Researcher: The target is a plastocyanin/azurin family copper-binding protein from Burkholderiaceae.

Target sequence: MQGHMQTQTQSPNAAVIRNFMFMPMAMTVKAGSTVTWKNLDGEPHTVVNDAGMFRSAALDQNDTYQFRFDKPGIYKIFCGIHPNMKQTITVQ

Starting nanobody, numbered sequentially along the chain: QVQLQESGGGLVQPGGSLRLSCIASGRTSSINAMGWFRQVPGKERTFVSGIMWESGETYYVNSVKGRFTISRDRAKNTVYLQMNSLKPEDTAVYYCAALDLAEFEMYWGQGTQVTVSS

Computed backbone of the complex, before any changes:
């Protein structure tokens, strides 16, 4: 039996947008982390916090957006062009 | 440079079951998630189910909840989709996908046909 304790690995501070989805749909990052989103769709998308703390410009294919999360909390993200596209980022 | 190989598709009657498998090979150490999409001719690929590789957290589109179950075997770099209570609207080509967030890439298999018909 492989009994080694694996180090708890947080997901990279990264997400992609593909097939009209944020991937991963939920992620946890440490306070002070910068998250990078990359749009892999041919359609434009935005990264918008529902509380209005940030909003990206339209991201064409392969464009990126970055935001630094300094304060702990739960941040709801959506695409302003396609509002049913949602993501949750927990900062702790 | 991740290669994905699906298997397990086929023809089944409504109400039947199939189990899809997908084996990842190549640079698999950076895979963060794997999952399944499906495509009907003339339409875009749509999400079916996904699993986060380390945590095992699962996701499903509403139309398959309670009928499909995704699982993984990390030792074999394999993801499975158990499809129960199949309906004609589940007929599609099913594609395995892998997400590599370090490279901002998605990788795709070649697809396996699932046909649900009398």
């Amino acid at each position: 039996m492989q009994g080694h304790m694996q180090t708890q690995t947080q997901s990279p501070n990264a997400a992609v947008i593909r097939n009209f989805m944020f991937m991963p749909m939920a992620m946890t990052v440490k306070a002070g982390s910068t998250v990078t989103w990359k749009n892999l769709d041919g359609e434009p998308h935005t990264v918008v916090n529902d509380a209005g703390m940030f909003r990206s410009a339209a991201l064409d294919q392969n464009d990126t957006y970055q935001f630094r999360f300094d304060k702990p909390g739960i941040y709801k993200i959506f695409c302003g062009i396609h509002p049913n596209m949602k993501q949750t980022i927990t900062v702790q | 440079q991740v290669q994905l190989q699906e298997s397990g598709g086929g023809l089944v009657q409504p109400g039947g079951s199939l189990r899809l498998s997908c084996i990842a090979s190549g640079r698999t150490s950076s895979i963060n998630a794997m999952g399944w999409f499906r495509q009907v001719p003339g339409k875009e690929r749509t999400f079916v189910s996904g699993i986060m590789w380390e945590s095992g957290e699962t996701y499903y589109v509403n139309s398959v909840k309670g009928r499909f179950t995704i699982s993984r075997d990390r030792a074999k770099n394999t993801v499975y989709l158990q499809m129960n209570s199949l309906k004609p609207e589940d007929t599609a080509v099913y594609y395995c996908a892998a997400l590599d967030l370090a490279e901002f890439e998605m990788y795709w298999g070649q697809g396996t046909q699932v046909t649900v018909s009398s």

Modeller: Nothing here is measured; all structures and effects on binding are model predictions.

Researcher: The first trial is L101V, in the binder's CDR3, where leucine lies against target P12, A14, A15 and P24. What happens?

Modeller: Computed binding goes down sharply, and the nanobody has no reliable placement. Valine is shorter and branches next to the backbone, so it probably cannot reach across this nonpolar patch. The starting design remains the template.

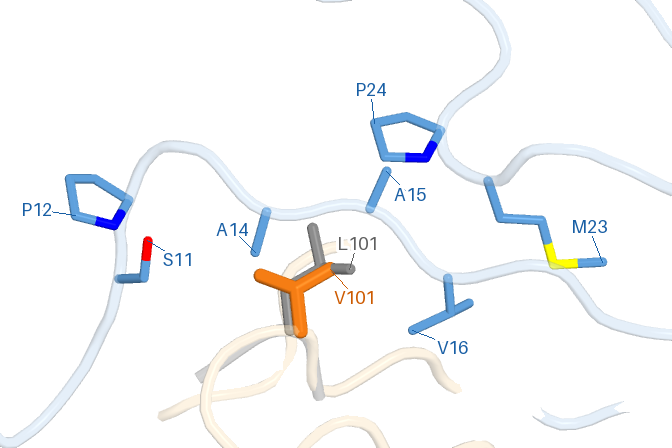
L101V beside target P12, A14, A15 and P24, with the old side chain gray, the new one orange and target residues blue. The close-ups each come from a single predicted structure, whose polar contacts are dashed; some don't hold up in repeat predictions, and the text doesn't count them.

Researcher: What about F104Q? This CDR3 phenylalanine contacts target A14, V16, T36 and K38.

Modeller: A large predicted loss, with the pose left uncertain. Those strand residues, including the hydrocarbon stem of K38, seem to offer a surface that suits a flat ring better than a polar amide.

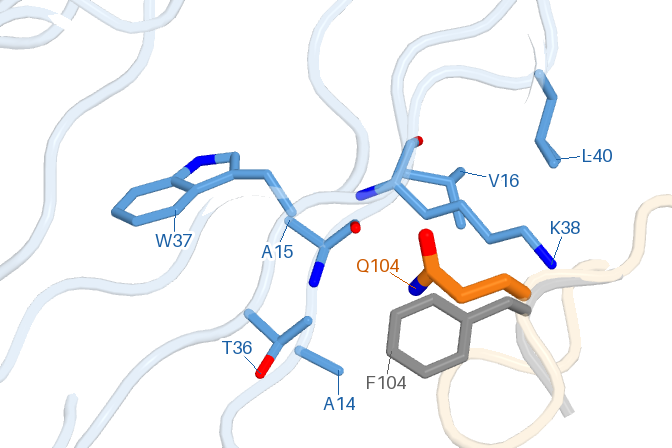
F104Q, laid onto the earlier design's pose, near target A14, V16, T36 and K38.

Researcher: And F104L/E105G? That changes the same ring and its CDR3 neighbour, which only grazes target L40.

Modeller: The modelled interface deteriorates severely, and no dependable pose emerges. Leucine may cover too little of the surface, or glycine may loosen the loop; this trial cannot separate the two.

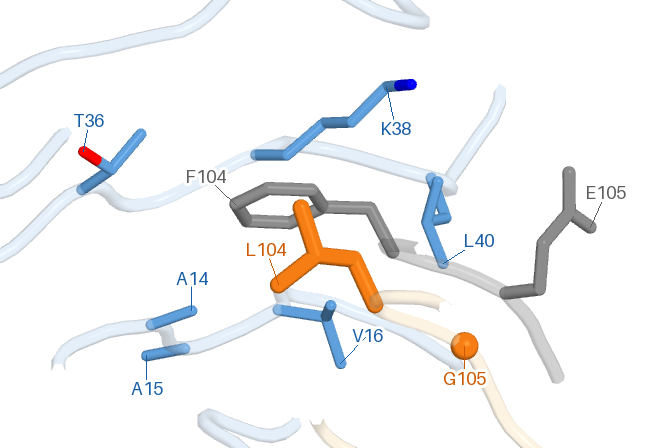
F104L/E105G with target A14, V16, T36, K38 and L40.

Researcher: In CDR2, binder M52 rests on target P24. How does M52I fare?

Modeller: Computed binding goes down, so methionine stays. Isoleucine only brushes P24, suggesting that the longer, flexible chain is needed to reach the proline ring.

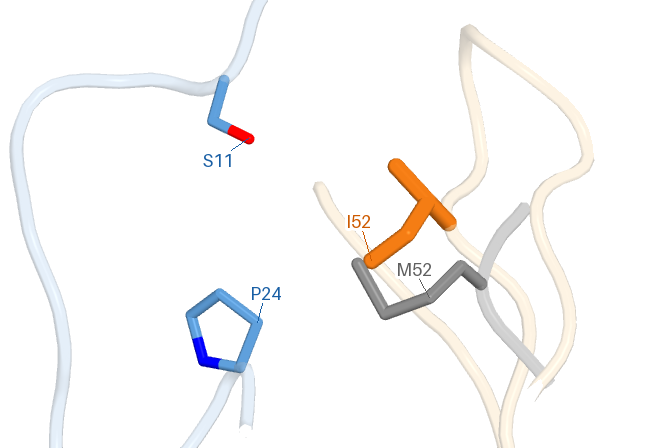
M52I near target S11 and P24.

Researcher: Back at the leucine facing target P12, A14, A15 and P24, what does L101F do?

Modeller: It brings a heavy predicted loss and no trustworthy placement. Phenylalanine is hydrophobic too, but may be too bulky and rigid. Together with valine, this points to shape mattering as well as nonpolar character.

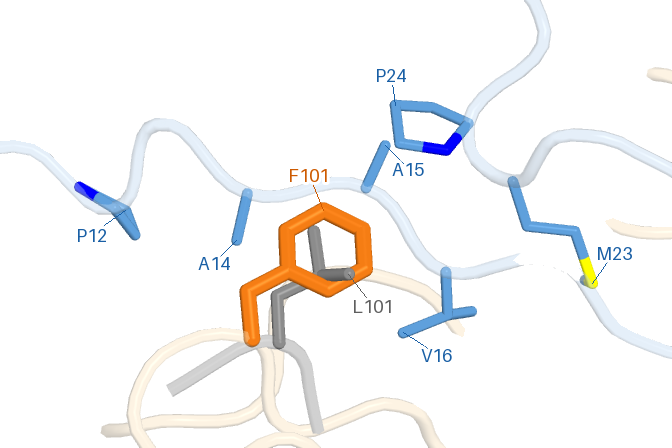
L101F among target P12, A14, A15 and P24.

Researcher: And L101Y, against that same patch?

Modeller: Again the modelled interface deteriorates greatly, and the pose is unresolved. Tyrosine presumably shares the ring's fitting problem, and its hydroxyl offers no rescue.

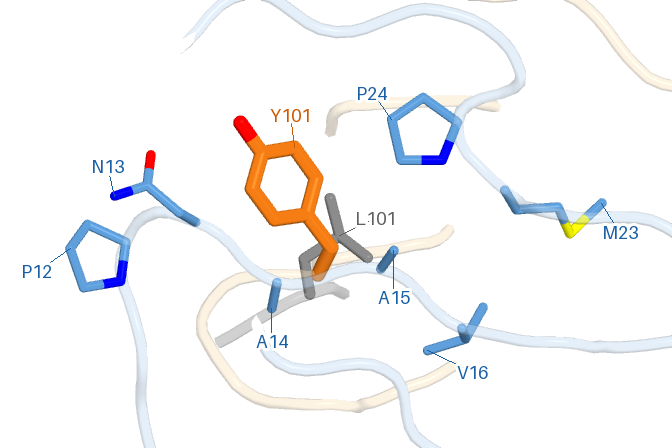
L101Y with target P12, N13, A14, A15 and P24.

Researcher: Next is Y59Q in CDR2, where tyrosine leans on target M25.

Modeller: Computed binding goes up, and Y59Q enters the template. Glutamine still touches M25, so the contacts don't explain the gain, though the ring appears dispensable.

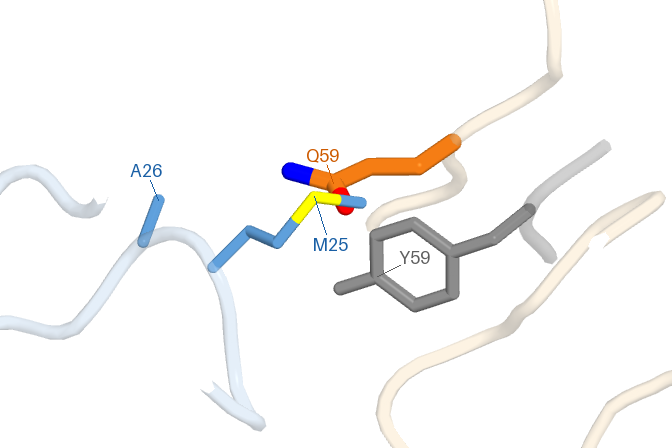
Y59Q beside target M25 and A26.

Researcher: What about T28S/L99F? Binder T28, in CDR1, has no consistent target contact, while L99, in CDR3, meets target V16 and M23.

Modeller: The predicted loss is large, with no credible pose, and neither edit is kept. A ring crowding V16 and M23 is a plausible cause, but the serine's part is not isolated.

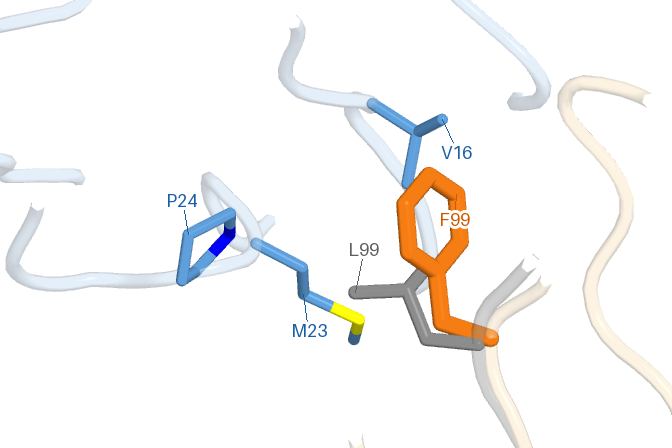
L99F, laid onto the earlier design's pose, near target V16, M23 and P24.

Researcher: Then W53I/A102W. The CDR2 tryptophan makes no lasting contact, and the CDR3 alanine just skims target P12.

Modeller: The modelled interface improves, and both edits join the template. Binder W102 now lies against P12, and binder E54 gains contact with target T9, while I53 has no regular partner. A broad indole against proline is a plausible benefit, although the gain belongs to the pair.

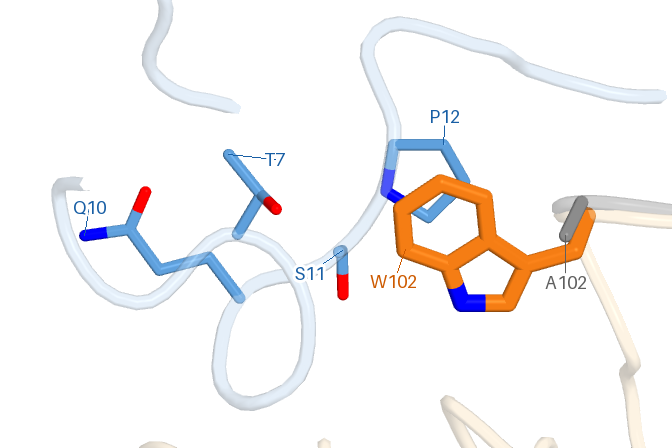
A102W with target T7, Q10, S11 and P12.

Researcher: How about L99M, replacing the leucine that touches target V16 and M23?

Modeller: Computed binding goes down steeply, so leucine stays. Methionine keeps M23 but loses V16, and binder framework residue F37 loses its contact with target M21. Leucine's compact fork probably bridges V16 and M23 in a way that neither a straight chain nor a ring copies.

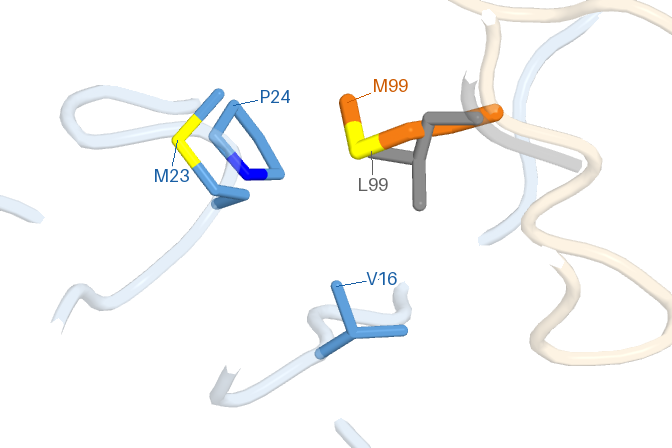
L99M near target V16, M23 and P24.

Researcher: What does E54I do? That CDR2 glutamate sits against target T9.

Modeller: It gives a predicted gain and is carried forward. Isoleucine spans target Q8, T9 and Q10. CDR1 also engages the target's N-terminal stretch: binder T28 hydrogen-bonds to the backbone of target G3, binder S29 touches G3, and binder I31 meets target M5. An uncharged side chain is easier to bury than a carboxylate, which may let this stretch settle against the nanobody.

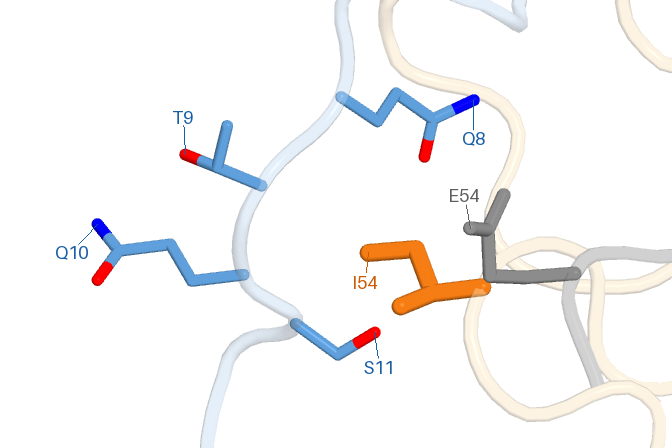
E54I alongside target Q8, T9, Q10 and S11.

Researcher: Next, G26T/L101R. The CDR1 glycine is in faint contact with target G3, and the leucine now covers target P12, A14 and A15.

Modeller: The modelled interface deteriorates drastically, leaving the placement in doubt, and the template stands. A long, charged arginine probably suits that patch poorly, in line with the other L101 replacements, though G26T could contribute.

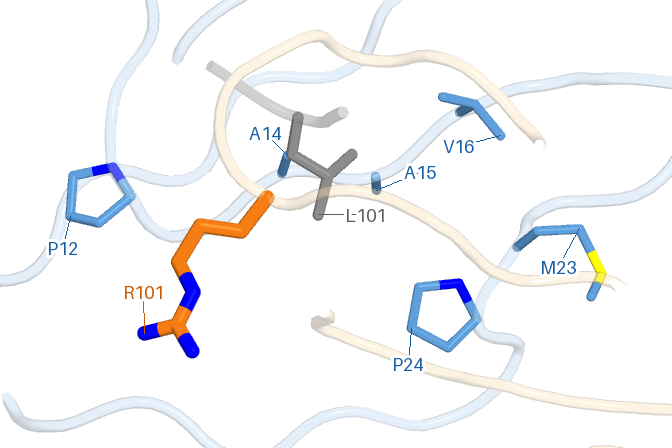
L101R near target P12, A14, A15 and P24.

Researcher: And S29D? This CDR1 serine touches target G3 and makes a backbone hydrogen bond to target Q8.

Modeller: Computed binding is essentially unchanged, and the template keeps serine. Aspartate retains the G3 contact without the Q8 bond, so that bond seems to matter little by itself.

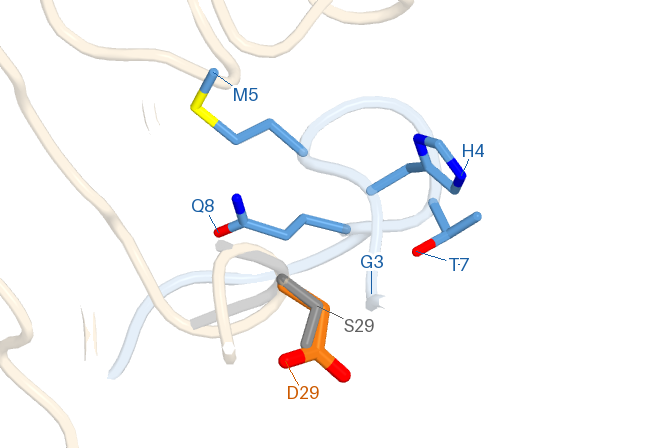
S29D with target G3, H4, M5 and Q8.

Researcher: What about W102L, where the CDR3 tryptophan now stretches over target Q10, S11 and P12?

Modeller: A large predicted loss, so tryptophan stays. Leucine holds only P12, which binder N32 now also touches. Binder T28, S29 and I31 lose their contacts with target G3 and M5. The indole's breadth likely helps position the whole N-terminal stretch, beyond the residues it touches.

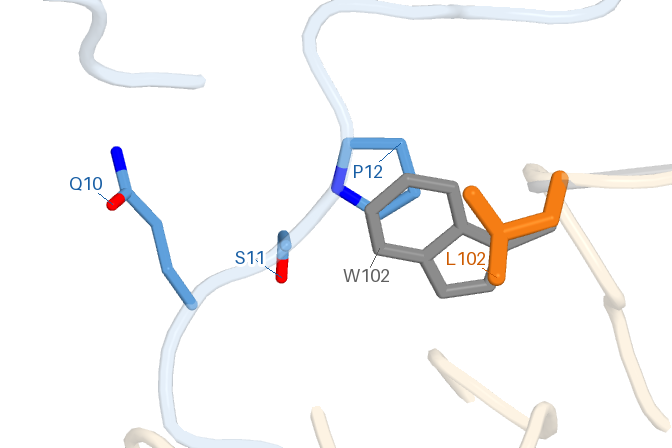
W102L beside target Q10, S11 and P12.

Researcher: In CDR1, binder S30 has only a glancing contact with target Q8. What follows from S30G?

Modeller: The modelled interface holds about level, and the edit is not adopted. Glycine brushes Q8 as well, suggesting that the serine side chain adds little.

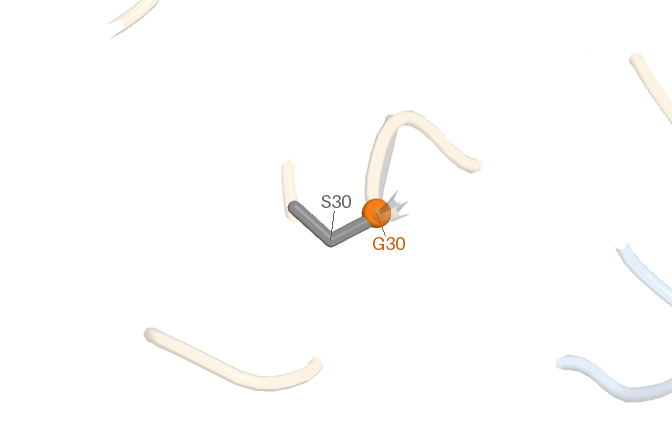
S30G, with no target residue close enough to be drawn.

Researcher: And F104I, at the ring over target A14, V16, T36 and K38?

Modeller: Computed binding goes down a long way, with no well-defined pose. Isoleucine is nonpolar, so hydrophobicity alone seems insufficient. All the replacements tried here fit a preference for a broad, flat ring.

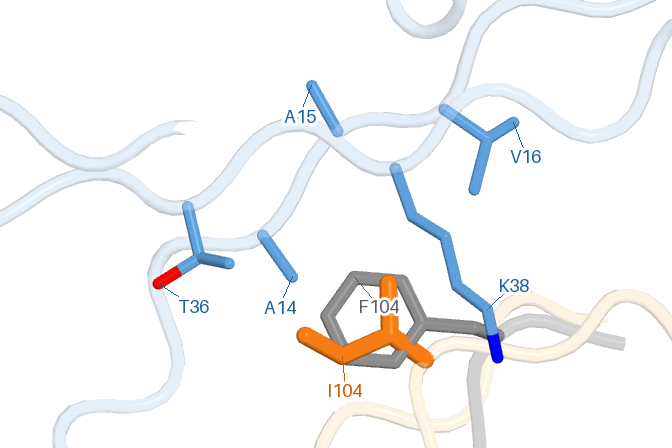
F104I with target A14, V16, T36 and K38.

Researcher: Which design is best overall?

Modeller: The template carrying W53I/E54I/Y59Q/A102W. It shows a large predicted gain over the start, with a confidently modelled interface.

Its sequence: QVQLQESGGGLVQPGGSLRLSCIASGRTSSINAMGWFRQVPGKERTFVSGIMIISGETQYVNSVKGRFTISRDRAKNTVYLQMNSLKPEDTAVYYCAALDLWEFEMYWGQGTQVTVSS

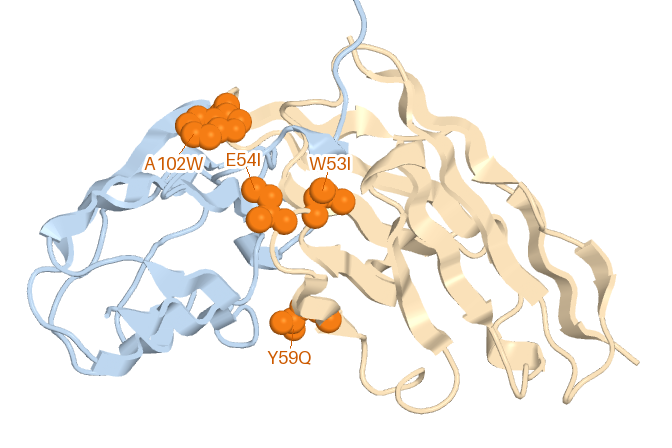
The whole final complex, with the target pale blue, the binder pale orange and the side chains changed from the start as orange spheres.

Researcher: So what does this target want from a binder?

Modeller: The predictions favor a closely fitted, hydrophobic CDR3: leucine at 99 for target V16 and M23, leucine at 101 for target P12, A14 and A15, and phenylalanine at 104 for target A14, V16, T36 and K38. Binder F37, F47, M106 and W108 add contacts across target R18 to M25, though they are not varied here.

They also favor engaging the target's N-terminal stretch, with a broad tryptophan at binder 102 and a nonpolar isoleucine at 54. In the final model, binder I31, M34, I53, R74 and N77 gather around target M5. Binder 52 does better with methionine's reach toward target P24, and 59 with glutamine than tyrosine, while 29 and 30 tolerate the changes tried.

The predictions argue against resizing or reshaping L99 and L101, removing the ring at 104, shrinking W102 or keeping glutamate at 54. At the central binder positions, even swapping one hydrophobic side chain for another is predicted to be costly.